# Fitting a minibinder to the multidrug resistance operon repressor

The surface covered here, on the multidrug resistance operon repressor from Pseudomonadota, centers on a nonpolar patch of proline, leucine and valine bordered by serine, asparagine and arginine. An 87-residue minibinder lies against it, mainly through helices 3 and 5. All structures and binding effects described here are computed, and none is measured.

Target sequence: MPRQPAPPRPLKTSGPEVTASGASVPQAPLEPQPAKARRARAPRAKPNALAVDTVDTSYLQTLMGYNARRAALSIIELFLERLAPYGLKPVDFSVMSTIGHNPGVTSRQLCATLNLLPPNLVGLIQSLESRGLIERKPHPHDGRAVGLHATPKGQALMAQAERTATELEIEKTAKLTPAQRKTLLALLQKIYL

Starting binder: DLELGIELIKRFFKKYPDLAEKLGYEPSSAEEMYEQFMNYAYWKENGEPPDFDQDFFEFLEENGITEEDFEEAFEQYLEFLLDWLDE

In silico complex, binder last:
């Protein structure tokens, strides 16, 4: 049989690596990046004579990718704050929500749907199971497949967490009318669907 | 869970000794290999490396590993983990 080509890797280019952070749901970095150690700053003894008075980002503001990233990061910041009481990082939330809405979903389906690789899912599934939020059951239509199900505890947690996620997005986009929010969602989806 | 990830690396290379040989894997290096596989997975998912404390390219050179051989082992590891998740 001919060798199946490897999955495409991100291209290495001479330009900036401008992959949209293409997570469909807010994602924190997989490796912990605690608040970065700040470099010690010199005391503010004198103005920096080479500093600009005002940084002009007007060209960047004309780019949809720049604006989409700025908006996403702003929403992710609030998401992390508001979902912390549930013990859910963004990837945990995405996985739990998908399981809850798709009882019996397999790990292979989760990886494909959420653009996750198995190494990152292993620990996540173990953690969610140990918290009693999900359970594995044999798939009723494929005797060797294992389906994932939210437990009653997981369902209750996610009912609250999804309500919180909806509310924080409405709060973060409060300067938009409901009609403008709906239009923006539709326009964004045209870019990637 | 670091302990689980290291254990699965050990089981993987025990099951695939030809891949262990290609990567110069020894059980004493399981934690380092786990970190390299996790960094590679992060890179493939996100298009950027997660941490520069360990240079992946330097790791390959120091151990005489071609990128092709590492990728082959990594792809088999993905299938191995999916199989483990289904147990």
């Amino acid at each position: 049989m001919p060798r199946q080509p490897a999955p495409p890797r991100p291209l290495k280019t001479s330009g900036p690596e401008v992959t949209a952070s293409g997570a469909s749901v807010p994602q924190a970095p997989l490796e912990p990046q605690p608040a970065k150690a700040r470099r010690a700053r010199a005391p503010r003894a004198k103005p920096n004579a080479l500093a600009v008075d005002t940084v002009d980002t007007s060209y960047l503001q004309t780019l949809m990718g720049y604006n989409a990233r700025r908006a996403a990061l702003s929403i992710i910041e609030l998401f992390l704050e508001r979902l912390a009481p549930y013990g859910l990082k963004p990837v945990d939330f995405s996985v739990m929500s998908t399981i809850g809405h798709n009882p019996g979903v397999t790990s292979r389906q989760l990886c494909a749907t959420l653009n996750l690789l198995p190494p990152n899912l292993v620990g996540l599934i173990q953690s969610l199971e140990s918290r009693g939020l999900i359970e594995r059951k044999p798939h009723p239509h494929d005797g060797r497949a294992v389906g994932l199900h939210a437990t009653p505890k997981g369902q209750a947690l996610m009912a609250q967490a999804e309500r919180t996620a909806t509310e924080l997005e409405i709060e973060k986009t409060a300067k938009l009318t409901p009609a403008q929010r709906k239009t923006l969602l539709a326009l964004l989806q045209k870019i990637y669907l | 869970d670091l302990e689980l990830g290291i254990e699965l690396i050990k089981r993987f290379f025990k099951k695939y000794p030809d891949l262990a040989e290609k990567l110069g894997y020894e059980p004493s290096s399981a934690e380092e290999m786990y970190e390299q596989f996790m960094n590679y997975a992060y890179w493939k998912e996100n298009g950027e490396p997660p941490d520069f404390d360990q240079d992946f390219f330097e790791f390959l050179e120091e151990n005489g590993i071609t990128e092709e051989d590492f990728e082959e082992a990594f792809e088999q590891y993905l299938e191995f983990l999916l199989d483990w998740l289904d147990e």

Each trial mutates the binder and is compared with the reference, the best design so far.

## 1. Leu81 to Asp

What happens when Leu81, in helix 5, becomes acidic?

Prediction: The design ranks about the same and is set aside. Leucine rests against the target's Pro118, Pro119 and Val122. Aspartate lets go of Pro119, as does binder Ala41, while binder Leu85 reaches target Leu121 in a shifted pose. That may offset the poor match between a charge and a nonpolar patch.

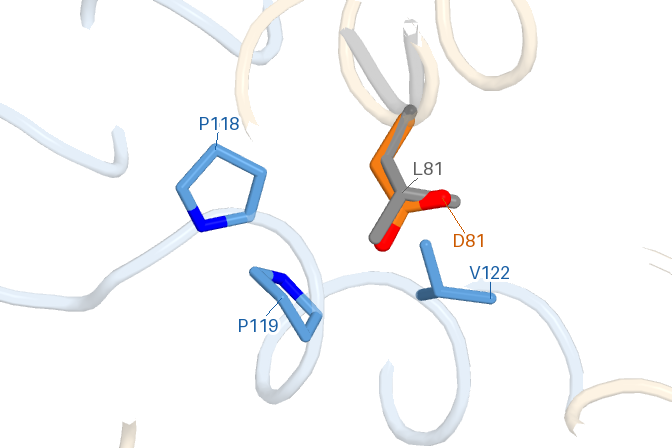
Leu81 to Asp beside target Pro118, Pro119 and Val122, with the old side chain gray, the new one orange and the target's residues blue. These views use one predicted model apiece and draw its polar contacts as dashes; some don't hold up in repeat predictions, and the text doesn't count them.

## 2. Pro50 to Ser

Does it matter if a flexible serine replaces this loop proline?

Prediction: Computed binding holds level, so the reference stays. Proline has no lasting target contact, and serine only grazes Arg9. As the binder shifts, its Asp86 gains hydrogen bonds to target Ser107, while its Phe74 leaves target Leu117.

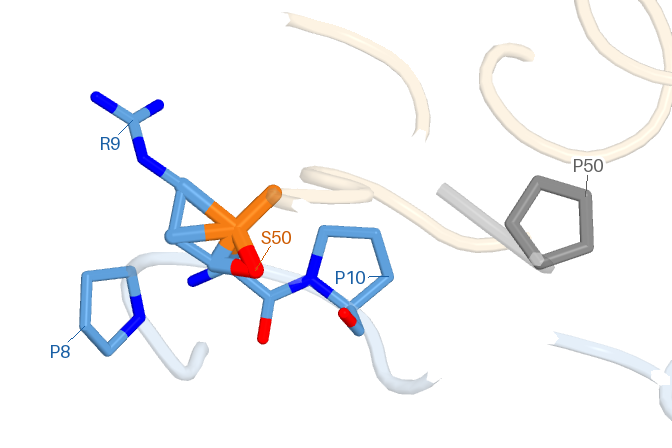
Pro50 to Ser near target Pro8, Arg9 and Pro10.

## 3. Glu45 to Ala, Glu71 to Asp, Leu81 to Tyr

How do these mutations in helices 3 and 5 fare together?

Prediction: The variant scores far below the reference and is dropped. In the reference, Glu45 hydrogen-bonds to the target's Leu117 backbone and Asn120, which alanine's side chain cannot do. Tyrosine may also crowd the proline patch, while Glu71 has no steady contact to lose. The variant cannot be placed reliably, leaving the cause open.

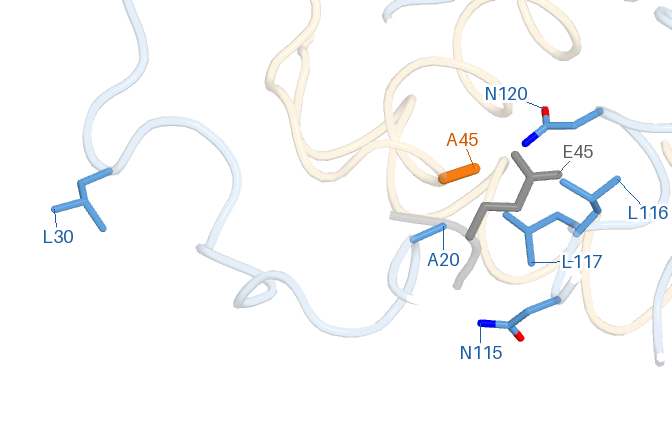
Glu45 to Ala, with target residues including Leu116, Leu117 and Asn120.

## 4. Leu81 to Val

What does a shorter nonpolar side chain do here?

Prediction: The ranking is essentially unchanged, and leucine stays. Valine touches target Pro118 but no longer Pro119 or Val122, while binder Asp86 picks up hydrogen bonds to target Ser107. Leucine's full reach seems dispensable.

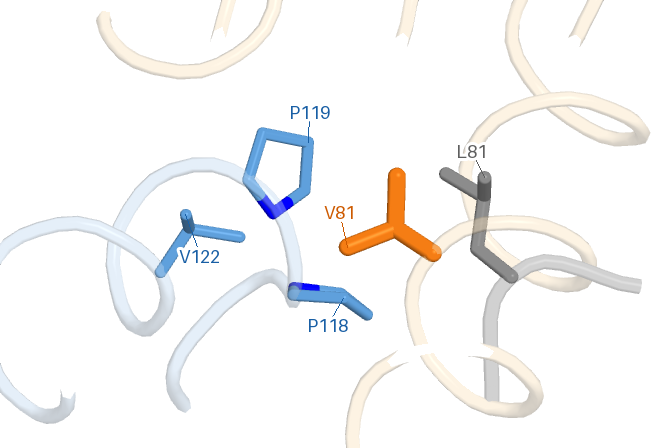
Leu81 to Val beside target Pro118, Pro119 and Val122.

## 5. Glu45 to Asn, Gly47 to Asp, Leu85 to Tyr

What follows from changing helix 3, the next loop and the end of helix 5?

Prediction: Computed binding goes down sharply, and the set is discarded. Leu85 normally nestles against target Ser107, Val122 and Ile125, where tyrosine may be too bulky. Asparagine lacks Glu45's reach and charge, and Gly47, though without steady contacts, may give its loop useful freedom. With no dependable pose, these remain guesses.

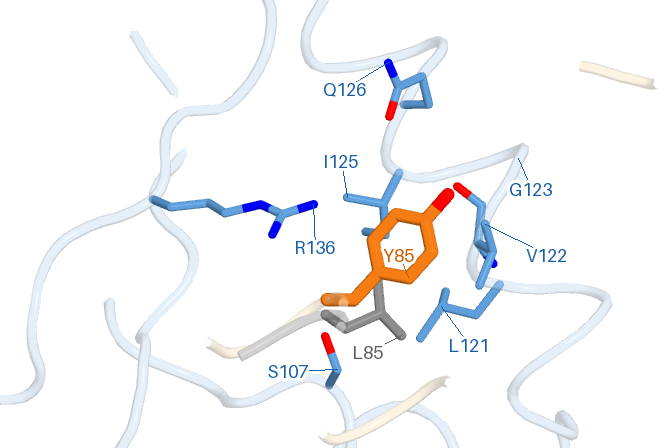
Leu85 to Tyr, with target residues including Ser107, Val122, Ile125 and Arg136.

## 6. Tyr40 to Phe

Does removing a hydroxyl from helix 3 change anything?

Prediction: The variant scores level with the reference and is not kept. The pose moves, but neither ring holds a steady target contact, so the hydroxyl appears to contribute little.

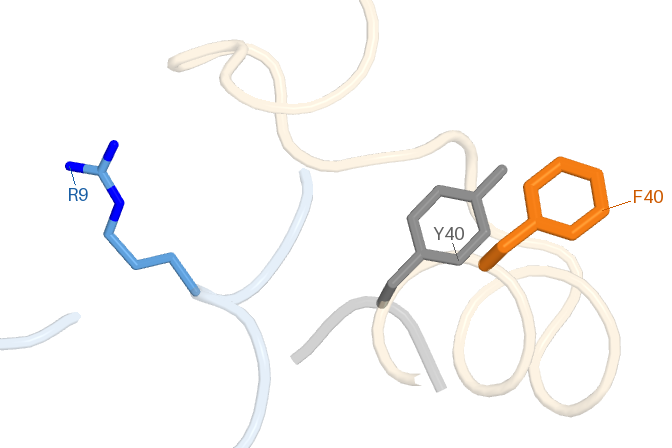
Tyr40 to Phe near target Arg9.

## 7. Glu67 to Tyr, Leu78 to Tyr, Leu81 to Phe

How does helix 5 respond to these aromatic rings?

Prediction: The design ranks far worse, so the reference stands. Glu67 has no regular target partner, but both leucines lie against target Pro118 and Pro119. Larger rings could hold the helix away from those rigid prolines, though the pose is too uncertain to show it.

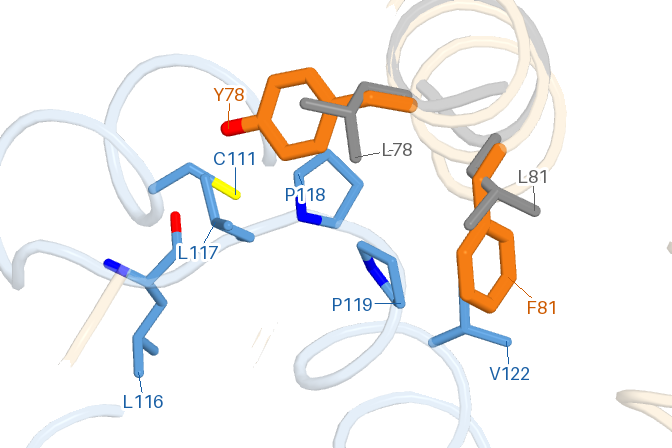
Leu78 to Tyr and Leu81 to Phe, with target residues including Pro118, Pro119 and Val122.

## 8. Glu45 to Leu, Glu75 to Asp, Leu82 to Arg

What if helix 3 loses an acid while helix 5 shortens one and gains a base?

Prediction: The modelled interface deteriorates severely, and nothing carries forward. Leucine cannot make Glu45's side-chain hydrogen bonds. Leu82 sits against target Ser107, Arg108 and Pro118, so arginine there may face a like charge. Glu75 has no steady contact. No reliable pose emerges to separate these effects.

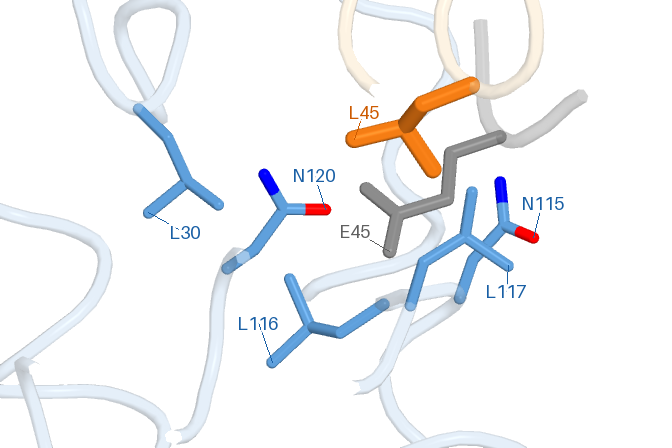
Glu45 to Leu, with target residues including Leu116, Leu117 and Asn120.

## 9. Glu75 to Ser, Leu78 to Ile, Leu81 to Arg

What comes of this combination within helix 5?

Prediction: Predicted affinity is far lower, and the reference is retained. The variant's placement is uncertain. Arginine brings a long, charged chain to the target's Pro118, Pro119 and Val122, which may be costly. Isoleucine's branching beside the prolines, or losing Glu75 despite its lack of steady contacts, could also contribute.

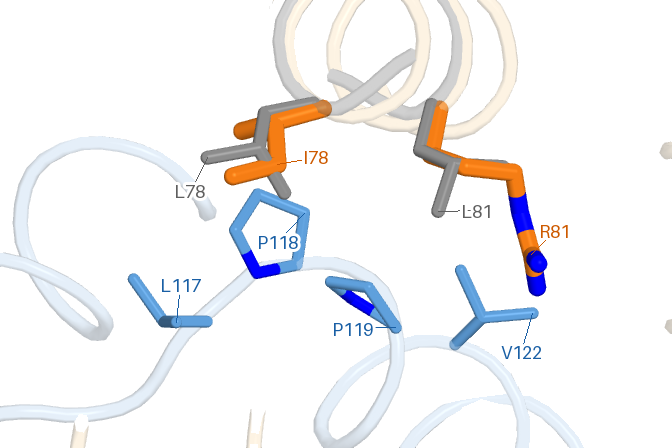
Leu78 to Ile and Leu81 to Arg near target Leu117, Pro118, Pro119 and Val122.

## 10. Met38 to Ile

How does a branched side chain compare with methionine in helix 3?

Prediction: The two rank about equally, so methionine remains. Both touch target Pro119, although binder Tyr77 loses that proline as the pose shifts. Either nonpolar shape seems acceptable.

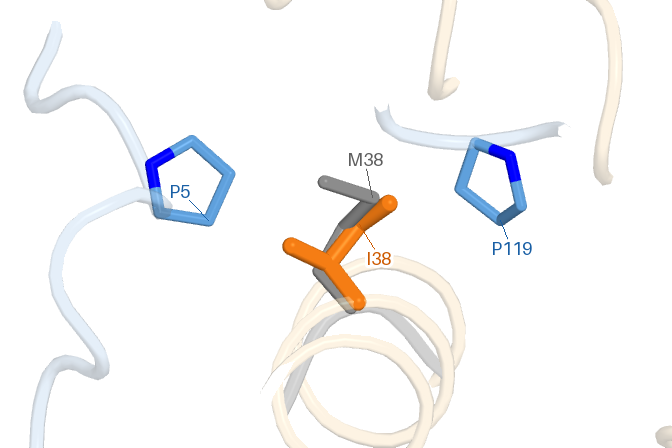
Met38 to Ile with target Pro5 and Pro119.

## 11. Leu82 to Ile

What does moving this side chain's branch point do in helix 5?

Prediction: The variant ranks better and becomes the reference. Isoleucine keeps leucine's partners, target Ser107, Arg108 and Pro118. In the adjusted pose, binder Asp53 meets target Arg9, and binder Asp86 touches target Thr106 and hydrogen-bonds to the Ser107 backbone. The helix may seat better, but that bond also appears in trials 2 and 4 without a gain.

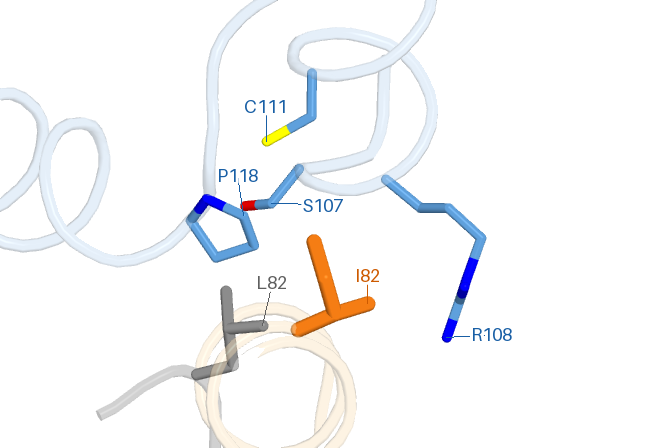
Leu82 to Ile among target Ser107, Arg108, Cys111 and Pro118.

## 12. Glu87 to Asp

Does shortening the binder's terminal acid matter?

Prediction: Computed binding hardly moves, and the Ile82 reference stays. Glutamate brushes target Val146, and aspartate brushes both Val146 and Arg144. Such glancing contacts probably count for little.

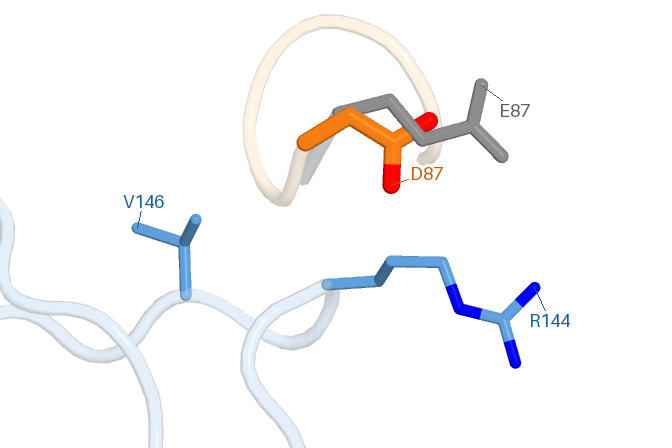
Glu87 to Asp beside target Arg144 and Val146.

## 13. Glu45 to Asp, Phe57 to Met, Leu81 to Trp

What happens with one mutation each in helices 3, 4 and 5?

Prediction: The design scores far below the reference and is abandoned. Aspartate keeps Glu45's charge but may fall short of target Leu117 and Asn120, and tryptophan may overfill the space by the prolines. Phe57 has no steady target contact but could support the fold. Without a trustworthy pose, no single mutation can be blamed.

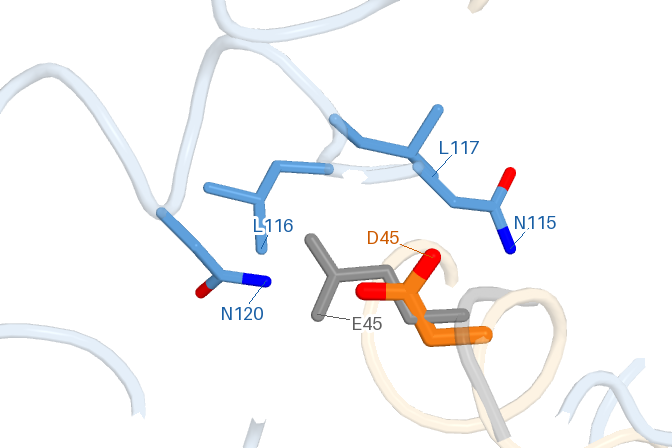
Glu45 to Asp near target Asn115, Leu116, Leu117 and Asn120.

## 14. Ala41 to Val

What does a little more nonpolar bulk do in helix 3?

Prediction: Predicted affinity is higher, and Val41 joins Ile82 in the reference. Alanine touches only target Pro119, whereas valine also reaches Leu117. The pose shifts, costing binder Glu45 its bond to the Leu117 backbone and its packing against Asn120, and parting binder Asp53 from target Arg9. Better nonpolar coverage plausibly outweighs these losses.

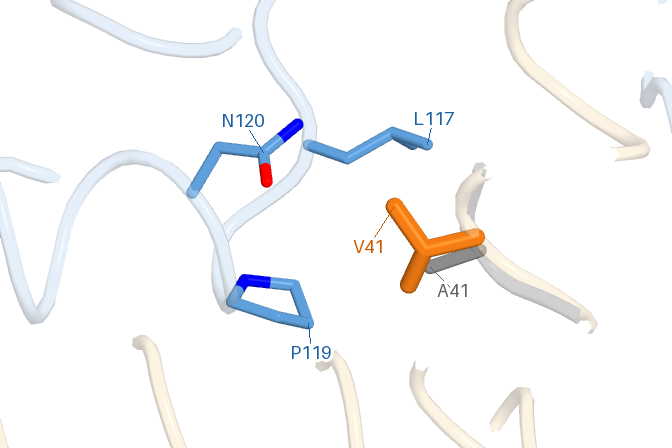
Ala41 to Val beside target Leu117, Pro119 and Asn120.

## 15. Phe52 to Asn, Leu78 to Ser, Glu87 to Gln

How do neutral polar residues fare in a loop, in helix 5 and at the terminus?

Prediction: The modelled interface improves, and all three mutations are kept. Asn52 gives up phenylalanine's contact with target Arg3. Ser78 retains target Pro118 but releases Pro119, which binder Phe74 now touches. Gln87 skims target Arg136 as well as Arg144 and Val146, and binder Leu4 leaves target Val122. The smaller serine may let helix 5 settle differently, but no mutation can be credited alone.

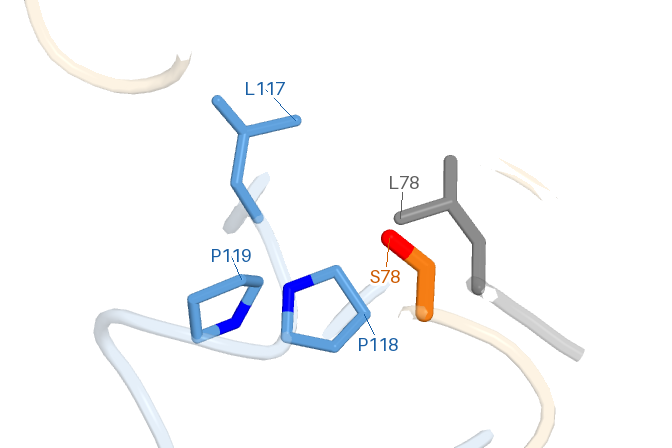
Leu78 to Ser beside target Leu117, Pro118 and Pro119.

## What this target wants

The best design carries Ala41 to Val, Phe52 to Asn, Leu78 to Ser, Leu82 to Ile and Glu87 to Gln. It ranks far better than the start, with a confidently modelled interface.

Final binder: DLELGIELIKRFFKKYPDLAEKLGYEPSSAEEMYEQFMNYVYWKENGEPPDNDQDFFEFLEENGITEEDFEEAFEQYSEFLIDWLDQ

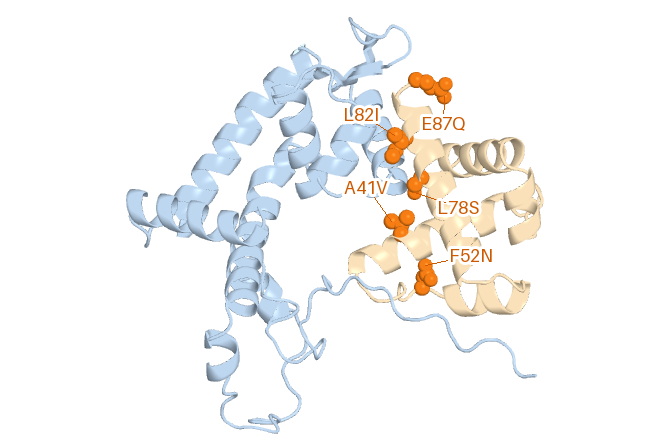
The final complex, with the target pale blue, the binder pale orange and side chains that differ from the start as orange spheres.

The predictions favor compact, mostly nonpolar cover for the target's Leu117, Pro118, Pro119 and Val122. Binder Met38, Val41, Phe74, Tyr77, Leu81 and Ile82 supply it, with Val41 and Ile82 each an improvement alone. Serine is accommodated at position 78, and Leu85 extends the cover to target Leu121 and Ile125.

Polar binder residues line the rim. Glu45 hydrogen-bonds to target Asn120, Glu79 and Asp83 form salt bridges with target Arg108, and Asp86 hydrogen-bonds to target Ser107 and to the backbones of Arg108 and Val146.

The predictions argue against replacing Glu45, putting aromatics at binder positions 78, 81 or 85, or placing arginine at 81 or 82. Those warnings all come from combined mutations, so each is tentative. Position 81 tolerates the smaller valine and aspartate, which suggests that excess bulk is the main thing to avoid there.